# Mutating a nanobody against a MoaD-related domain

The target is a molybdopterin cofactor biosynthesis MoaD-related C-terminal domain-containing protein from Chloroflexota.

Target sequence: MVLENRELRALPLWLMRDYLLELGGVEKPDGSIEGDGWQARLTQLEDFSIGSLKVGQIRLEWQAEEAANARVWPILEKKLLRAGG

Starting nanobody, numbered sequentially rather than by an antibody scheme: QVQLVESGGGLVQAGGTLKLSCAASGSISEFYNMAWYRQAPGKQRELVASITSRGRANYADSVKGRFTISKDNAENTLYLRMNSLKPEDTAVYYCKALDLYGGDAHTYWGQGTQVTVSS

All structures and binding outcomes here are computed predictions, not measurements.

## Design 1: L100I

After L100I in CDR3, the binder is predicted to lose much affinity relative to the starting sequence, our first reference. The original leucine rests against the target's helical residues R71 and I75. Isoleucine is equally hydrophobic but branches nearer the backbone, which may fit poorly in this setting. The variant has no reliable pose in which to check this.

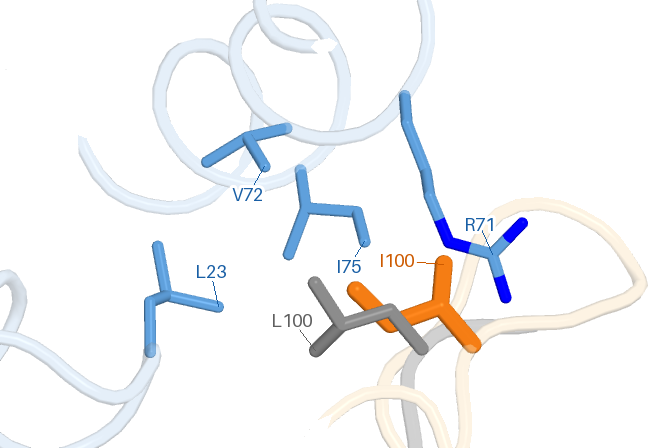
L100I near target L23, R71, V72 and I75, with the old side chain gray, the new one orange and target residues blue. The close-ups each come from a single predicted structure, whose polar contacts are dashed; the description keeps to bonds found in a majority of the models.

## Design 2: Y32R, N58G, L100I

In the models, Y32R, N58G and L100I together appear to boost binding. In CDR1, Y32 hydrogen-bonds to target W38 and the D36 backbone and lies against R71 and V72. R32 instead forms a salt bridge with D36, although it sits close to the like-charged R71. In CDR2, G58 gives up the asparagine's contacts with target V26 and K28, while I100 now meets target L23 and R71.

The pose shifts: binder N33 settles against target G24, T52 moves from target D36 to V26 and G35, and binder D99 loses its salt bridge to R71. No single mutation can take the credit, but the effect of L100I may depend on its surroundings. All three carry forward in the new reference.

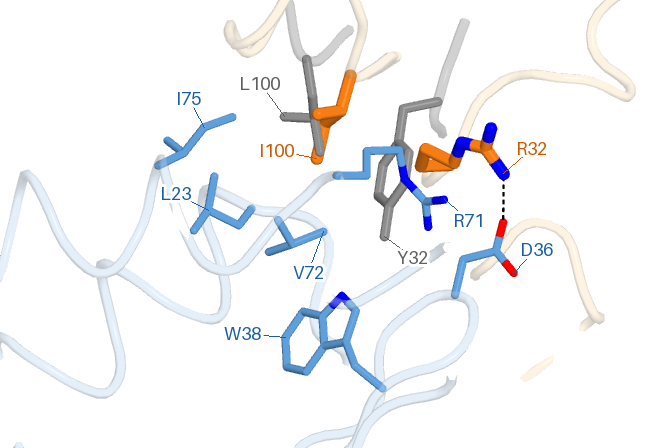
Y32R and L100I with target L23, D36, W38, R71, V72 and I75.

## Design 3: R32Y, N33T, G103D

The expectation is that R32Y, N33T and G103D greatly weaken binding. Tyrosine regains its hydrogen bond to target W38, but both R32 and R54 lose their salt bridges to target D36. T33 still touches target G24 without the asparagine's hydrogen bond to its backbone. D103, in CDR3, adds a backbone hydrogen bond to target K78, which seems too little compensation. The reference stands.

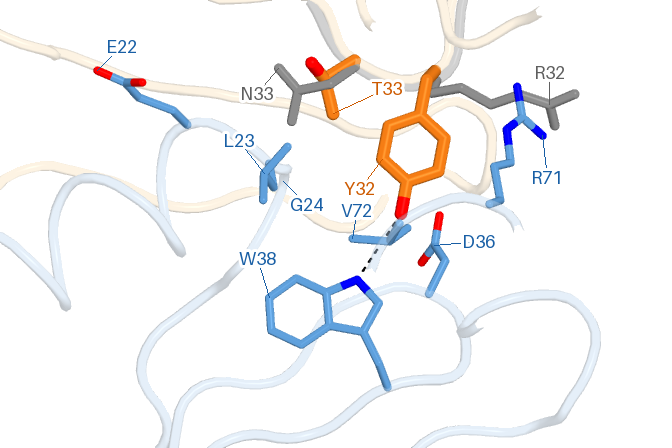
R32Y and N33T, with the old binder laid onto the new pose, near target G24, D36, W38 and R71.

## Design 4: N33Q

With N33Q, predicted affinity falls far below that of the reference. N33 lies against target G24 and hydrogen-bonds to its backbone. Glutamine offers the same amide one carbon farther out, and no dependable pose emerges. A backbone partner has little freedom to move, so side-chain length probably matters here.

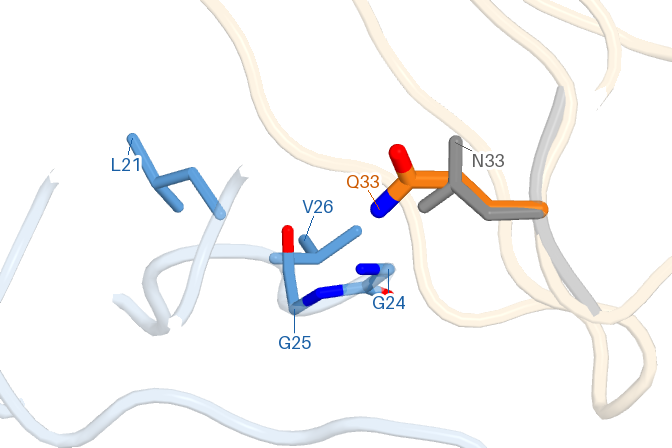
N33Q laid onto the earlier pose, beside target L21, G24, G25 and V26.

## Design 5: R56Y, L98I, G103A

R56Y, L98I and G103A appear to compromise modeled binding severely. In the reference, R56 in CDR2 forms a salt bridge with target E34, L98 in CDR3 contacts target L23, and G103 grazes I75 and K78. The mutations remove a charge, reshape a hydrophobic contact and stiffen a loop position. Without a trustworthy pose, their effects cannot be separated.

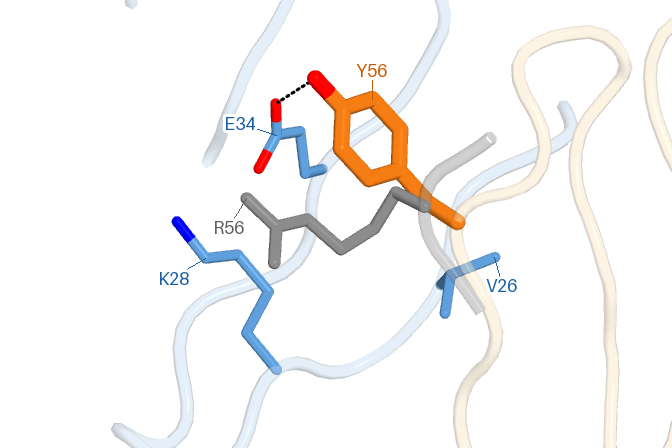
R56Y with target V26, K28 and E34.

## Design 6: G103L

G103L is expected to weaken binding greatly. Leucine gains a contact with target P74, and binder R56 is no longer close to the like-charged target K28. Both changes look helpful, so the contacts do not explain the result. Possibly CDR3 needs the backbone freedom of glycine.

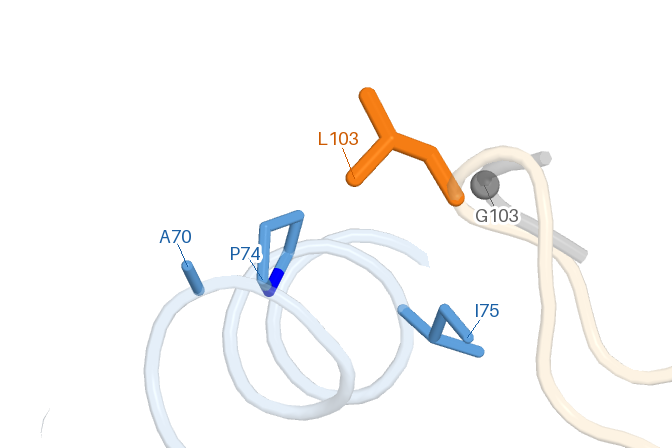
G103L with target A70, P74 and I75.

## Design 7: R32Y, R54G, G58N

After R32Y, R54G and G58N, the binder shows a large predicted loss in affinity and cannot be placed with confidence. Positions 32 and 58 return to their starting residues, while R54G removes the CDR2 side chain that pairs with target D36 and E65. Losing both arginines at this acidic patch is a plausible cause, though the combination cannot establish it.

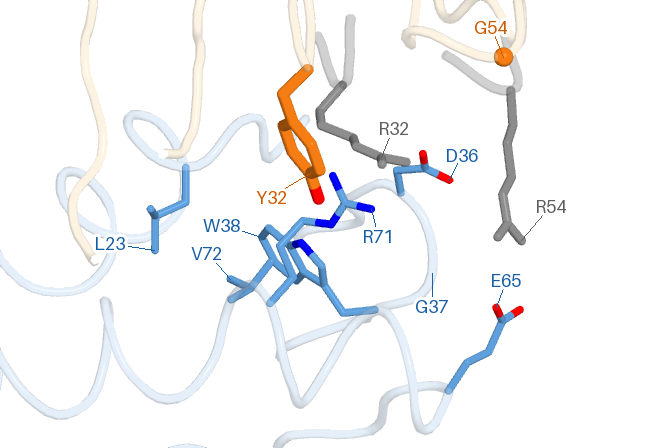
R32Y and R54G near target D36, W38, E65 and R71.

## Design 8: N33S, R56H, L98Y

By prediction, N33S, R56H and L98Y badly impair binding. Serine may be too short to reach the target's G24 backbone, histidine is mostly uncharged and a poor partner for E34, and tyrosine brings a large ring to the leucine contact with L23. The pose is uncertain, and any of these could be responsible.

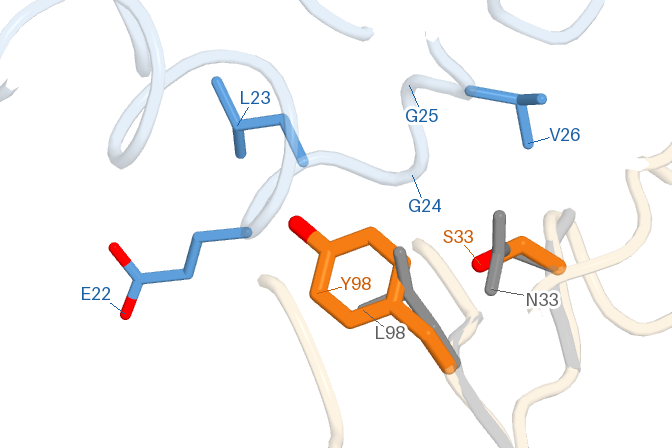
L98Y and N33S laid onto the earlier pose, beside target E22, L23, G24, G25 and V26.

## Design 9: A105L

The models suggest that A105L strengthens binding. In CDR3, A105 only brushes target L23 and I75, and leucine does much the same while also reaching E22. Elsewhere, binder S53 trades a hydrogen bond to target D36 for simple contact, and I100 loses its packing against L23. A larger nonpolar side chain may better cover the hydrophobic L23 and I75, although such light contacts are weak evidence. L105 joins the reference.

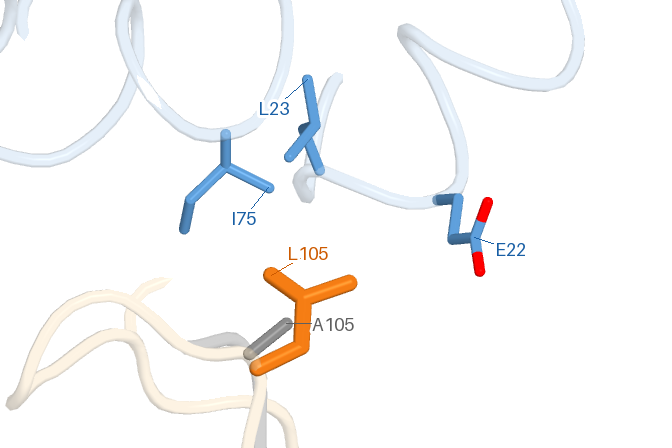
A105L with target E22, L23 and I75.

## Design 10: S50I

Following S50I, computed affinity drops far below that of the reference. S50, in CDR2, just touches target G25 and V26. The bulkier isoleucine yields no credible pose, which suggests that a light contact need not mean room to spare.

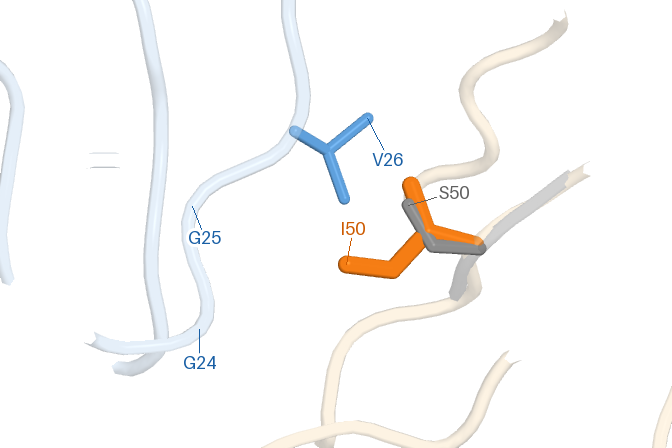
S50I laid onto the earlier pose, beside target G24, G25 and V26.

## Design 11: N33R

N33R appears to be highly damaging to predicted binding, and the pose is unresolved. Arginine can donate hydrogen bonds, but it is much longer than the asparagine that meets the target's G24 backbone. As with glutamine, the likely problem is fit, which the acidic residues nearby on the target do not seem to offset.

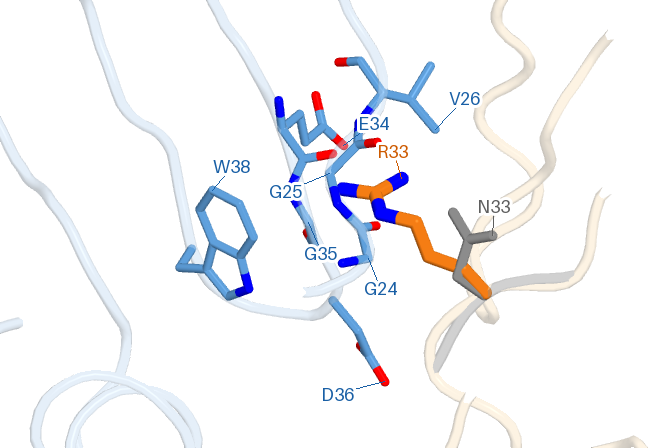
N33R laid onto the earlier pose, near target G24, E34, D36 and W38.

## Design 12: R32H

R32H is predicted to weaken binding. Histidine stays against target D36 and R71 and replaces the like-charge encounter with R71 by a hydrogen bond, while binder L105 closes onto target I75. The salt bridge from position 32 to D36 is gone, however. That charge pair seems to be worth more than relief from the neighboring repulsion.

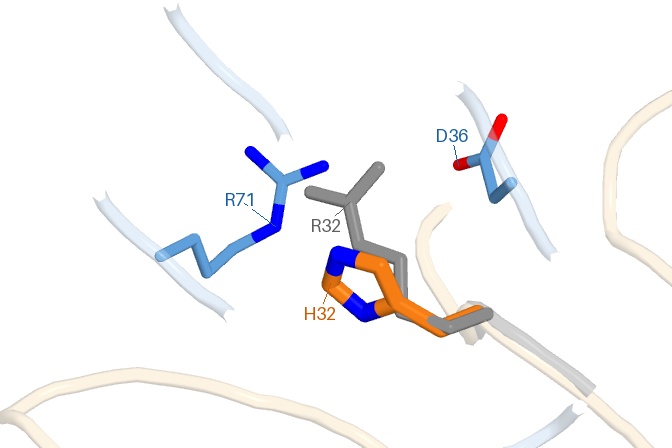
R32H with target D36 and R71.

## Design 13: R32Y

After R32Y alone, a large loss in affinity is expected. Tyrosine touches target G24, D36 and R71 and hydrogen-bonds to W38 and the D36 backbone. Binder T52 and S53 also gain hydrogen bonds to D36. Yet neither position 32 nor R54 now forms a salt bridge with it. Together with R32H, this suggests that D36 is better served by positive charge than by additional neutral hydrogen bonds.

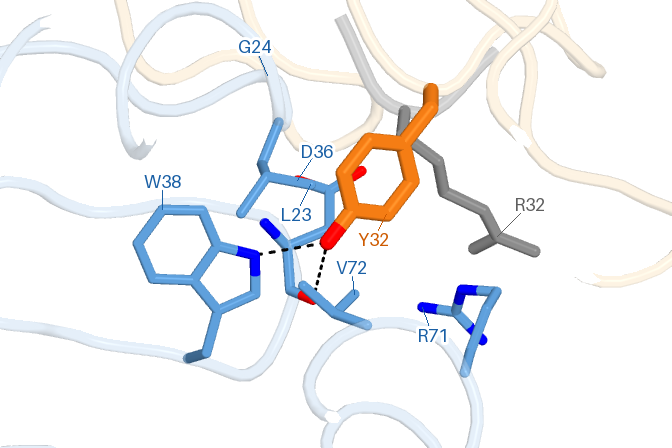
R32Y with target L23, G24, D36, W38, R71 and V72.

## Design 14: S50Y

In the calculations, S50Y appears to undermine binding severely, leaving no convincing pose. Tyrosine keeps a hydroxyl but carries it on a large ring, where serine only skims target G25 and V26. With both a branched and an aromatic replacement faring badly, crowding is the simplest inference.

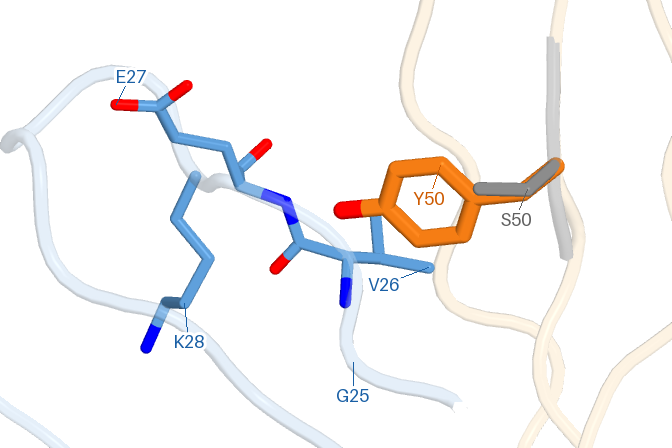
S50Y laid onto the earlier pose, beside target G25, V26, E27 and K28.

## Design 15: I100Y

The prediction is that I100Y sharply weakens binding. I100 lies against target R71. Aromatic rings often stack well on arginine, but this variant finds no secure pose. The space beside the target helix may suit only a more compact side chain.

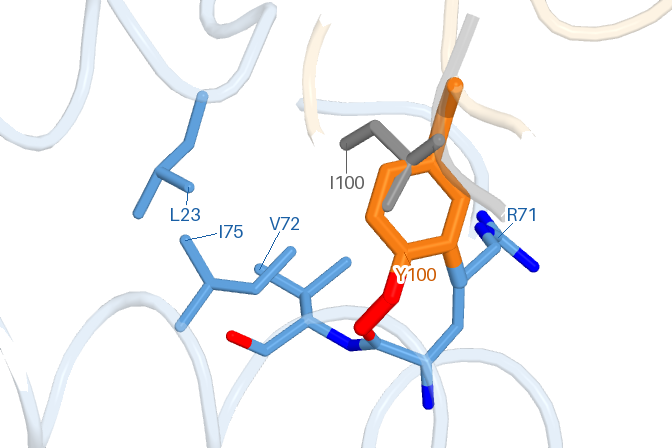
I100Y with target L23, R71, V72 and I75.

## Design 16: N33L, I51W, G58K

With N33L, I51W and G58K, the binder is modeled to lose much of its affinity. Leucine cannot make the side-chain hydrogen bond to target G24. In CDR2, tryptophan and lysine add bulk where I51 and G58 only graze target V26. The pose is unreliable, so the loss cannot be assigned to one mutation.

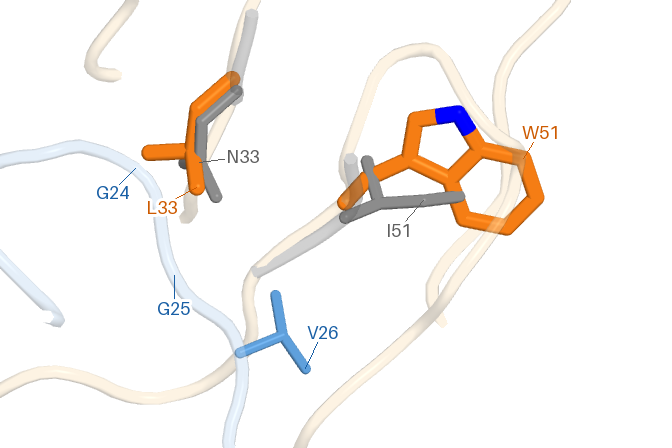
N33L and I51W laid onto the earlier pose, beside target G24, G25 and V26.

## Design 17: R56S

According to the models, R56S appears to improve binding. R56 lies across target V26, K28 and E34, pairing with the glutamate but sitting close to the positive lysine. Serine hydrogen-bonds to both K28 and E34, and the backbone of binder A57 gains a hydrogen bond to K28, while S53 loses its packing against target D36. A small, neutral hydroxyl probably suits this mixed-charge site because it can engage either charge without repelling the other. S56 joins the reference.

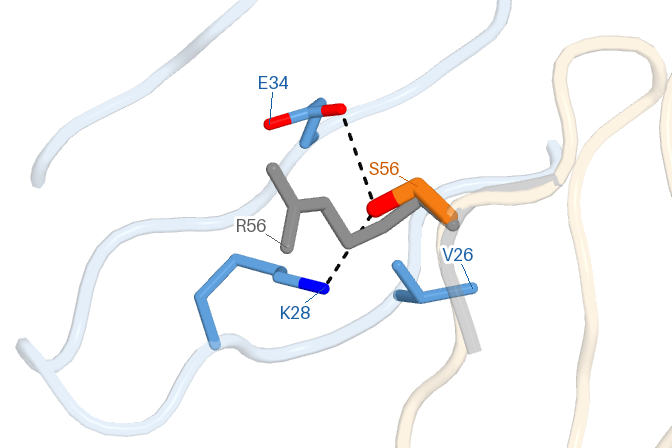
R56S with target V26, K28 and E34.

## Design 18: S56G, L98R, L105S

S56G, L98R and L105S are expected to weaken binding substantially, and give no well-defined pose. Glycine removes the hydroxyl that engages target K28 and E34. In the reference, L98 rests on target L23 and L105 now sits against both L23 and I75, so the other mutations put charged and polar groups on a hydrophobic patch. Each could contribute, and none is kept.

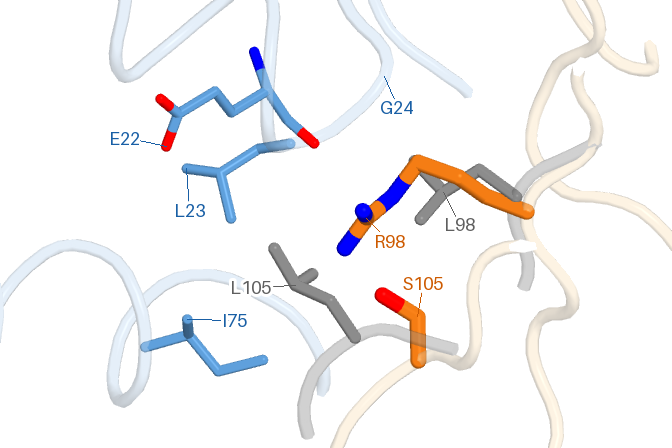
L98R and L105S laid onto the earlier pose, beside target E22, L23, G24 and I75.

## The resulting binder

Design 17 is the best overall. It carries Y32R, R56S, N58G, L100I and A105L, has a confidently modeled interface, and is predicted to bind far better than the starting nanobody.

Final sequence: QVQLVESGGGLVQAGGTLKLSCAASGSISEFRNMAWYRQAPGKQRELVASITSRGSAGYADSVKGRFTISKDNAENTLYLRMNSLKPEDTAVYYCKALDIYGGDLHTYWGQGTQVTVSS

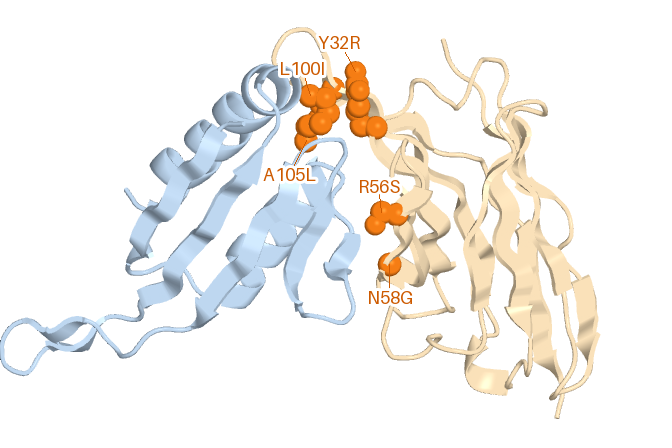
The final complex, with the target pale blue, the binder pale orange and side chains that differ from the start as orange spheres.

## What the target wants

The predictions favor positive charge at the target's acidic loop residues. Binder R32 pairs with D36, and R54 with D36 and E65. Histidine and tyrosine both fall short at position 32, whereas R54 is never tested alone. Where target K28 and E34 place opposite charges together, the models prefer serine to arginine at binder position 56, supported by the A57 backbone.

Along target G24 to V26, close fit seems to matter most. The predictions favor asparagine at binder position 33 for its hydrogen bond to the G24 backbone and a small residue at 50, while T52 rests on target V26 and G35. Against target L23, I75 and R71, they favor the aliphatic CDR3 side chains L98, I100 and L105, with glycine kept at 103. The evidence for L98 comes only from combined mutations, and I100 enters only in company with R32 and G58.

The changes to avoid, by these predictions, are longer side chains at 33, bulk at 50 or 103, tyrosine at 100, loss of the positive charge at 32, and probably polar groups against target L23 and I75.